A tyrosine on a target loop lies where both chains of the starting antibody meet it. The target is a VCBS repeat-containing protein from Adineta ricciae, possibly just one domain of it, and the binder is an antibody Fv. Nothing here has been assayed: the structures and all effects on binding are model predictions.

Target sequence: MLYSSDYSPQSLAMGDFNNDNLMDITTANYNNDNIDIYFGYGNGTFYLNNITLETGSQTKPYAIAVGMFNNDTFLDIIVVNYGSNNVGIFLGYGDGSFMDMKVFAIGYGSLPFSILPGHFNNDQMLDFVVANEGTDNLKIFLQTC

Starting design: VH: EVQLQQSGAELVKPGASVKLSCTASGFPSTDYDIHWVKQRPEKGLEWIGRIHMEVGDTKYDPKFQDKATITADTSSNTAYLQLSSLTSEDTAVYYCAGQDNWGLEYWGQGTTLTVSS VL: DIQMTQSPASLSASVGETVTITCRASGNRAIPVAWYQQKQGKSPQLLVYNTKKLADGVPSRFSGSGSGTQYSLKINSLQPEDFGSYYCQHEHPFSYTFGGGTKLEIK

A model of the two together, with the target as the first chain:
Amino acid sequence: MLYSSDYSPQSLAMGDFNNDNLMDITTANYNNDNIDIYFGYGNGTFYLNNITLETGSQTKPYAIAVGMFNNDTFLDIIVVNYGSNNVGIFLGYGDGSFMDMKVFAIGYGSLPFSILPGHFNNDQMLDFVVANEGTDNLKIFLQTC
Amino acid sequence: EVQLQQSGAELVKPGASVKLSCTASGFPSTDYDIHWVKQRPEKGLEWIGRIHMEVGDTKYDPKFQDKATITADTSSNTAYLQLSSLTSEDTAVYYCAGQDNWGLEYWGQGTTLTVSS
Amino acid sequence: DIQMTQSPASLSASVGETVTITCRASGNRAIPVAWYQQKQGKSPQLLVYNTKKLADGVPSRFSGSGSGTQYSLKINSLQPEDFGSYYCQHEHPFSYTFGGGTKLEIK
């Protein structure tokens, strides 16, 4: 089944955003400065409408990942904003809704384009690494506490 | 052209149950939702719940979880709202609304329910 | 449970004026919002969906926007037919909570 959107997604990630043990999908929509979230019925189809969350004017979200980024059991969404040189984090409430996006700057001219979650400092907290096209480097974000 | 036709007004006694109906026509497929919305006199709109007409999945506002039951007959394109243990607080206009995209675009004419002893 | 706080509860304005109605989701939530108009004795009509997209047939003097956790419906150059009640609603597949409504009266 094809789900229609007016947006041109650049990246996809999967997770269970409402704790029903059914896989959901989130997309980073580069041209539209937003993300979409689609909730699964568990049969290969999705709820009729998606949720669209804004990332801000000219952010150009390019890559998206999911993980439990804070000290709760709810899945969060992390988006890399190529156009605004930052990372946006949507903290999940576990019911399929999210907090307003928190912004973490990377640096002028960084042009971030890729993200990988992982554990990089042996503290059991989920961290992530971002690849920067404009500065030709990696930036590691270490989650503490 | 999508149209939603609701059942007629109901006058019922406290403690009874009632079943309201909403028949849809003109949707291009069975992939649509029917929502139920309550409006008490001089009050705002309250979302009761929804059903997906093809899948049969339901969702309810917690305030209505023990009051309302939404069902559907896909072969007749009809959704039902059953309200139980009626009280005067259930006196309201009940709308059905159809959704095949974002937003509740299609609305029935409303059904007036009066609960009076 | 998501609650929607809508303001103002009532508003009086003259034809030709511009008005703004606001809505805020509980818990600092980023939630797409729809807006509805309901005239006395009539069913609601969809005006805006997905926060800022106009429904078919809705005049361009209506616009929706969102900033942080606050969402707005703006009506430019009020017309006599714009009086009535307005409701915001968050759009989540699992929950469609309405705001408390705004009664718009034309002076």

Numbering runs sequentially along each chain. H: marks the binder's heavy chain and L: its light chain, while target residues have no prefix. The tyrosine is Y47, flanked by heavy CDR2 and light CDR3. Each variant is compared with the reference, the best design so far.

Is the L:H92F and L:F94L variant worth pursuing for binding? No, it is predicted to bind worse. In light CDR3, L:H92 lies against F39, I51, G96 and S97 and hydrogen-bonds to the G96 backbone, while L:F94 rests on N18, F39 and Y47. Phenylalanine cannot make the histidine's bond, and leucine lacks a flat aromatic face. Either loss could matter, but the variant has no reliable placement to inspect.

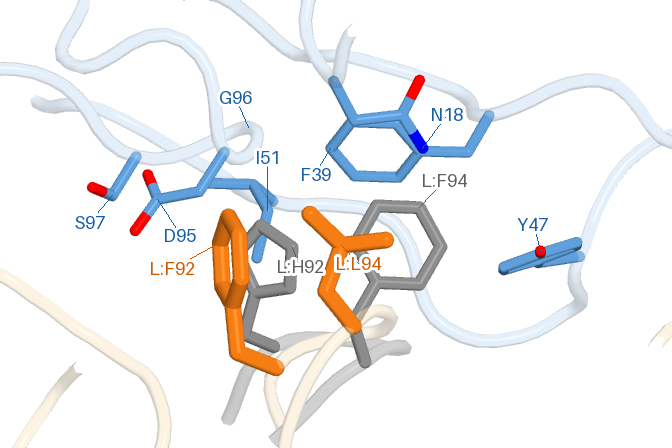
L:H92F and L:F94L near target F39, Y47 and G96, with old side chains gray, new ones orange and target residues blue. In every panel, a dashed line is a polar contact in that particular model; the text follows the consensus of the predictions, so the two can differ.

What is the verdict on H:D57F with L:P32S: a help, a hindrance or neither? A large hindrance to predicted binding. H:D57, in heavy CDR2, contacts Y41 and Y47 and hydrogen-bonds to the latter; L:P32, in light CDR1, sits against I51. The mutations replace a small charged group with a bulky ring and loosen a loop. With no trustworthy complex, the blame cannot be divided.

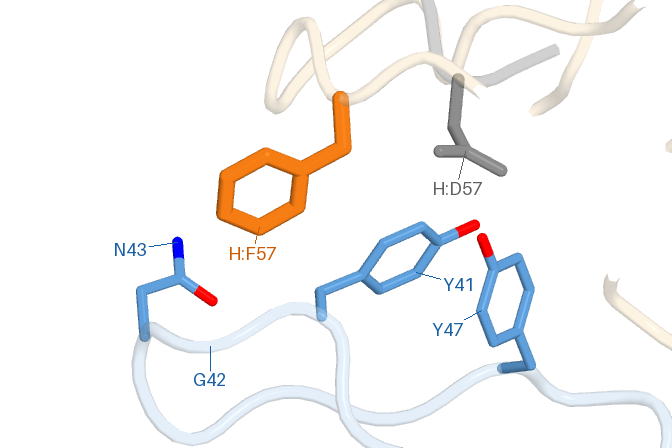
H:D57F beside target Y41, G42, N43 and Y47.

Which tag fits H:D33R with L:F94G: better, worse or tie? Worse, by a wide predicted margin. H:D33, in heavy CDR1, only grazes L48, and arginine brings extra length and the opposite charge. Glycine removes the whole ring that meets N18, F39 and Y47. That seems the likelier cost, though the variant's position on the target is uncertain and neither mutation is isolated.

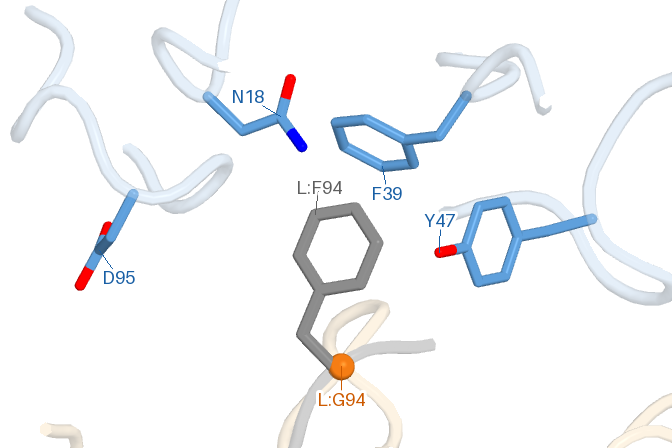
L:F94G, laid onto the earlier design's pose, with target N18, F39, Y47 and D95.

Is L:I31H with L:K53R worth pursuing? Not for binding, which is predicted to stay about the same. Position L:31 trades a faint contact with L53 for a firmer one with S97. In light CDR2, L:K53 only brushes Y7, whereas arginine hydrogen-bonds to it and forms a salt bridge with D6. Perhaps these bonds do little more than replace bonds to water. The reference is unchanged.

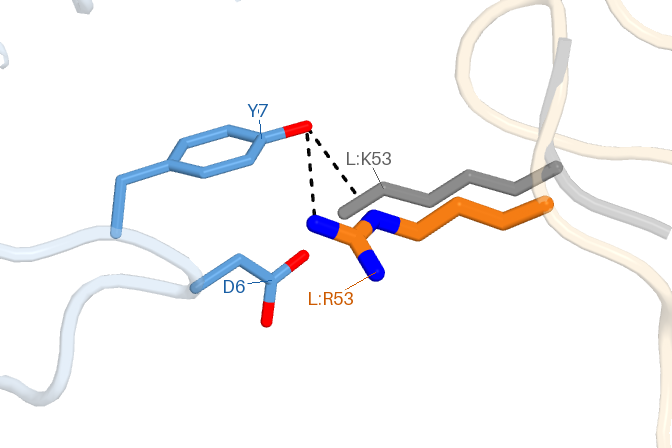
L:K53R beside target D6 and Y7.

Do H:Y32F and H:K59R help, hinder or do neither? Neither, really, in the prediction. Both rings at H:32 just skim L48, so the hydroxyl appears dispensable. Arginine at H:59 keeps the lysine's hydrogen bond to Y47 but loses its close packing there. These conservative mutations are left behind.

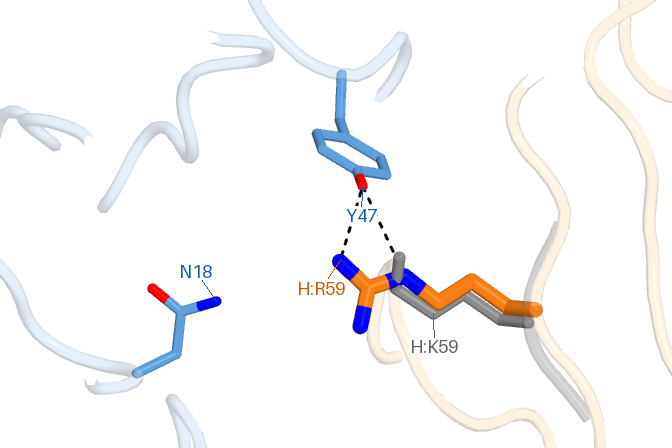
H:K59R with target N18 and Y47.

Is H:W102G with L:A30V better, worse or a tie? Better, as modelled, and it becomes the reference. In heavy CDR3, H:W102 lies against N49 and N50 and hydrogen-bonds to N50; glycine retains only a trace of contact with N49. Valine at L:30 keeps the alanine's backbone bond to F98 and its contact with D100, and also reaches L53. Nearby, L:H92 gains a bond to the D95 backbone but leaves F39. Valine plausibly fills a hydrophobic gap, yet removing tryptophan may also let the antibody settle differently, so the credit is shared.

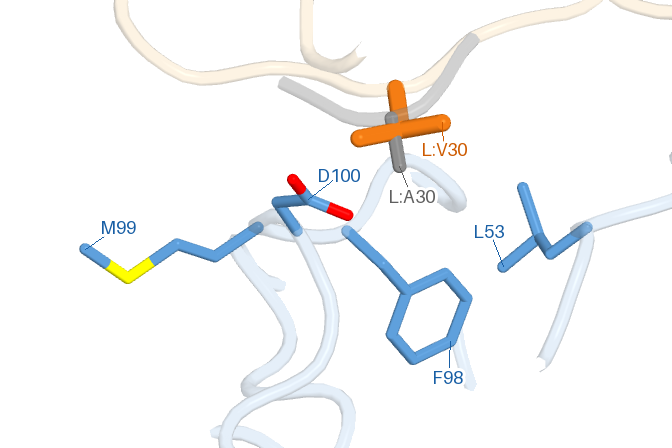
L:A30V among target L53, F98, M99 and D100.

Is the H:D31N and H:L104M variant worth taking further? Not for binding; the prediction is essentially unchanged. Neutral asparagine sits closer against L48 than the aspartate does, while neither residue at H:104 holds a lasting target contact. H:Q99 gains contact with N49, but L:H92 loses I51 and its bond to G96. These shifts may cancel out.

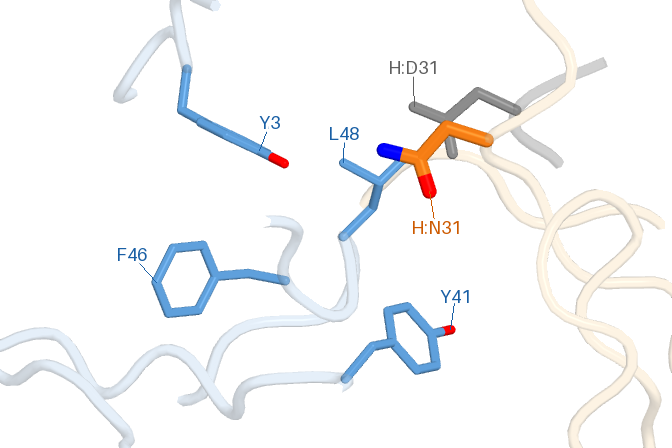
H:D31N with target Y3, Y41, F46 and L48.

What is the verdict on L:N50H with L:Y96Q? Neither help nor hindrance to predicted binding. L:N50, in light CDR2, hovers near Y7 and T52, and histidine instead hydrogen-bonds to D6. Position L:96 only grazes N49, whether tyrosine or glutamine. H:Q99 again moves against N49, while L:H92 loses its hold on G96. Once more a bond to D6 comes without a net gain.

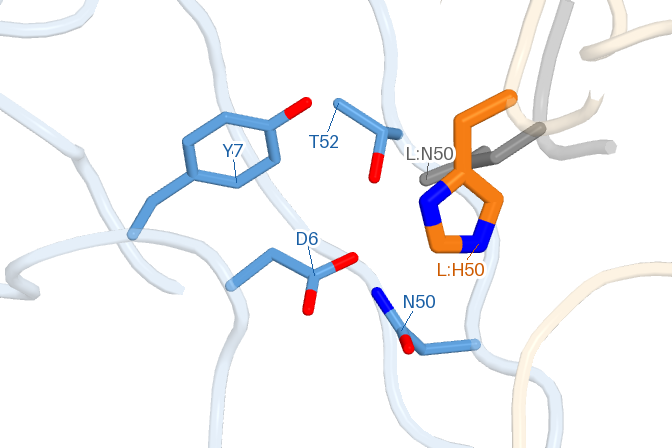
L:N50H near target D6, Y7, N50 and T52.

Which tag suits H:D33T with L:I31G? Worse, according to the model. Threonine gives up the aspartate's faint contacts with Y41 and L48, and position L:31 exchanges a light touch on S97 for equally light ones on I51 and L53. The larger changes are indirect. Despite some gains, such as H:H52 meeting Y47, H:R50 leaves Y47, H:D57 leaves Y41 and H:K59 loses its bond to Y47. Glycine may loosen light CDR1, but the contacts do not settle the cause.

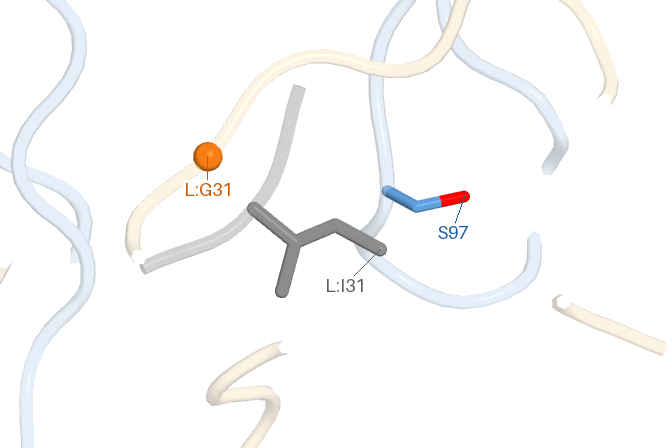
L:I31G beside target S97.

Is H:Q99L with L:F94W worth pursuing? Not for binding, which is computed to be about level. Leucine turns the glutamine's slight contacts with L48 and N49 into close ones. Tryptophan keeps N18 and F39 but trades Y47 for D95 and G96. Since the leucine and glycine variants at L:94 both fare worse, this position probably prefers an aromatic ring. The reference stays.

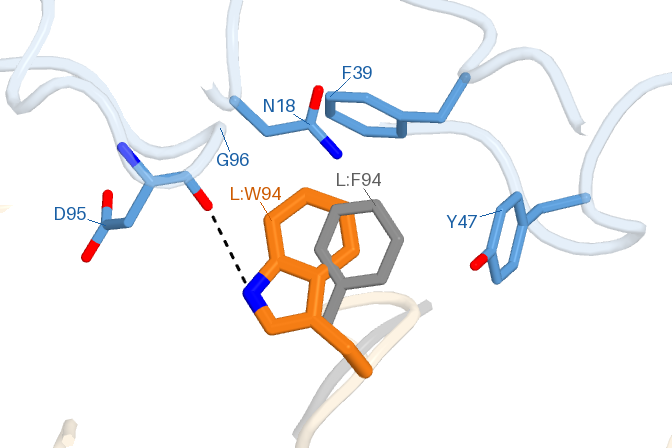
L:F94W among target N18, F39, Y47, D95 and G96.

Are H:D57S and H:G103A a help, a hindrance or neither? A major hindrance in the prediction. Serine shortens and neutralizes the side chain beside Y41 and Y47. H:G103 hardly meets N49, but alanine could restrict the shape of heavy CDR3. No dependable complex emerges. As both small and large replacements of H:D57 accompany steep drops, bulk alone seems an insufficient explanation.

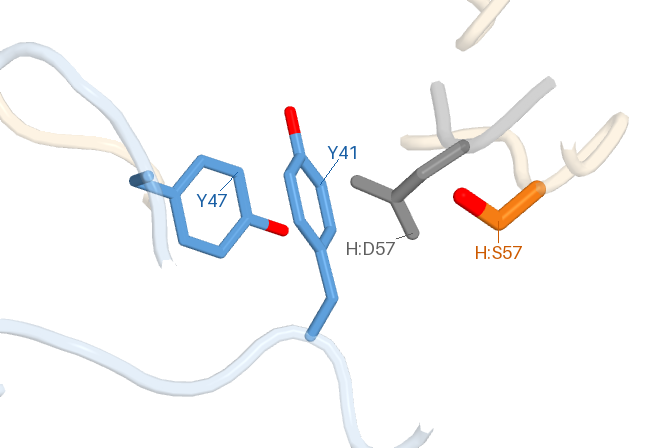
H:D57S beside target Y41 and Y47.

Better, worse or tie for L:V30W with L:Y96L? Worse, and the predicted drop is large. L:V30 fits against L53 and D100 while its backbone bonds to F98, and tryptophan may be too big to preserve that arrangement. L:Y96 scarcely reaches N49 and tolerates glutamine, which points toward position L:30. Leucine could still do its own harm, and the model cannot place this variant with confidence.

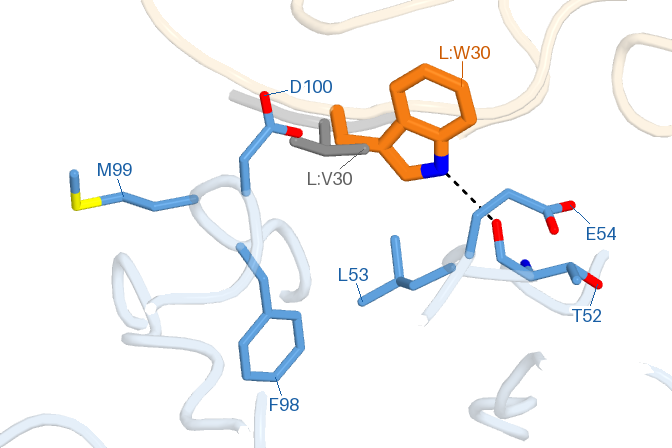
L:V30W with target L53, F98, M99 and D100.

Is the H:D57W and L:P93S variant worth pursuing? No, it is expected to bind far worse. Tryptophan puts a large ring where aspartate meets Y41 and Y47. Serine removes a proline that rests on F39 and Y47 and probably braces light CDR3. Both flanks of Y47 change together, and no convincing binding position remains to distinguish their effects.

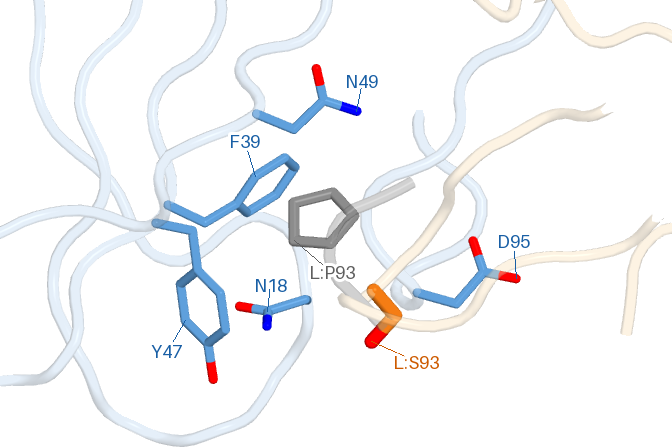
L:P93S, laid onto the earlier design's pose, with target F39, Y47 and N49.

What is the verdict on H:D33Y with L:P32Q? A help to predicted binding, and both mutations enter the reference. Where aspartate only brushes Y41 and L48, tyrosine lies against L48 and hydrogen-bonds to its backbone. Glutamine keeps the proline's contact with I51 and adds bonds to the backbone of N50 and T52. L:V30 also reaches F90, and L:H92 regains F39. Both new side chains seem to have the reach and polar groups to engage the target's main chain, though neither is tested alone. H:D57 and H:K59 lose their bonds to Y47, so those bonds appear not to be essential.

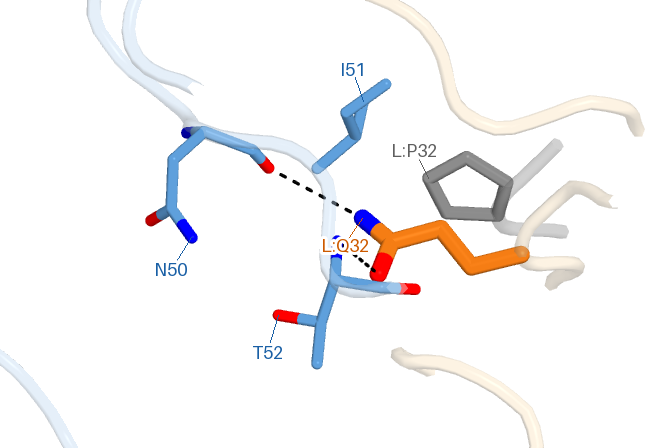
L:P32Q beside target N50, I51 and T52.

This last reference is the best design overall, carrying H:D33Y, H:W102G, L:A30V and L:P32Q. It is predicted to bind far better than the start, with moderate confidence in its modelled interface.

Final design: VH: EVQLQQSGAELVKPGASVKLSCTASGFPSTDYYIHWVKQRPEKGLEWIGRIHMEVGDTKYDPKFQDKATITADTSSNTAYLQLSSLTSEDTAVYYCAGQDNGGLEYWGQGTTLTVSS VL: DIQMTQSPASLSASVGETVTITCRASGNRVIQVAWYQQKQGKSPQLLVYNTKKLADGVPSRFSGSGSGTQYSLKINSLQPEDFGSYYCQHEHPFSYTFGGGTKLEIK

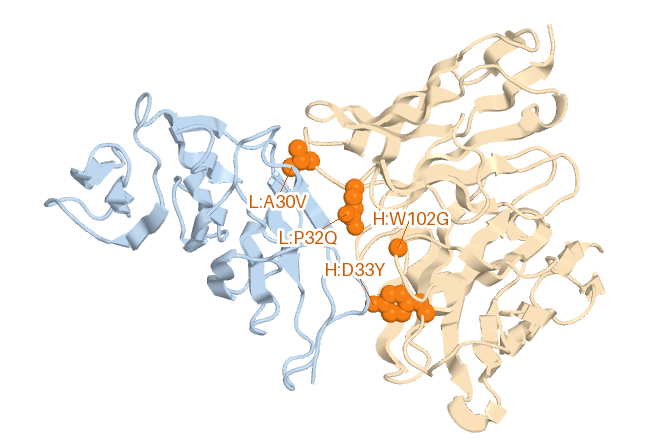
The whole final complex, with the target pale blue, the binder pale orange and side chains that differ from the start as orange spheres.

The predictions favor a binder that covers the target's aromatic patch and bonds to the backbone nearby. Around F39, Y41 and Y47, that means histidine at L:92, proline at L:93, an aromatic ring at L:94 and aspartate at H:57. Along L48 to T52, they favor tyrosine at H:33 and glutamine at L:32, while glycine suffices at H:102. At L:30, a compact hydrophobic side chain suits L53, F90, F98 and M99, next to L:R29 and its salt bridge with D95. Extra bonds toward D6 bring no evident gain. Because mutations come in pairs, each preference is an inference, but the predictions caution against replacing H:D57, removing the L:94 ring, putting glycine at L:31 or crowding L:30.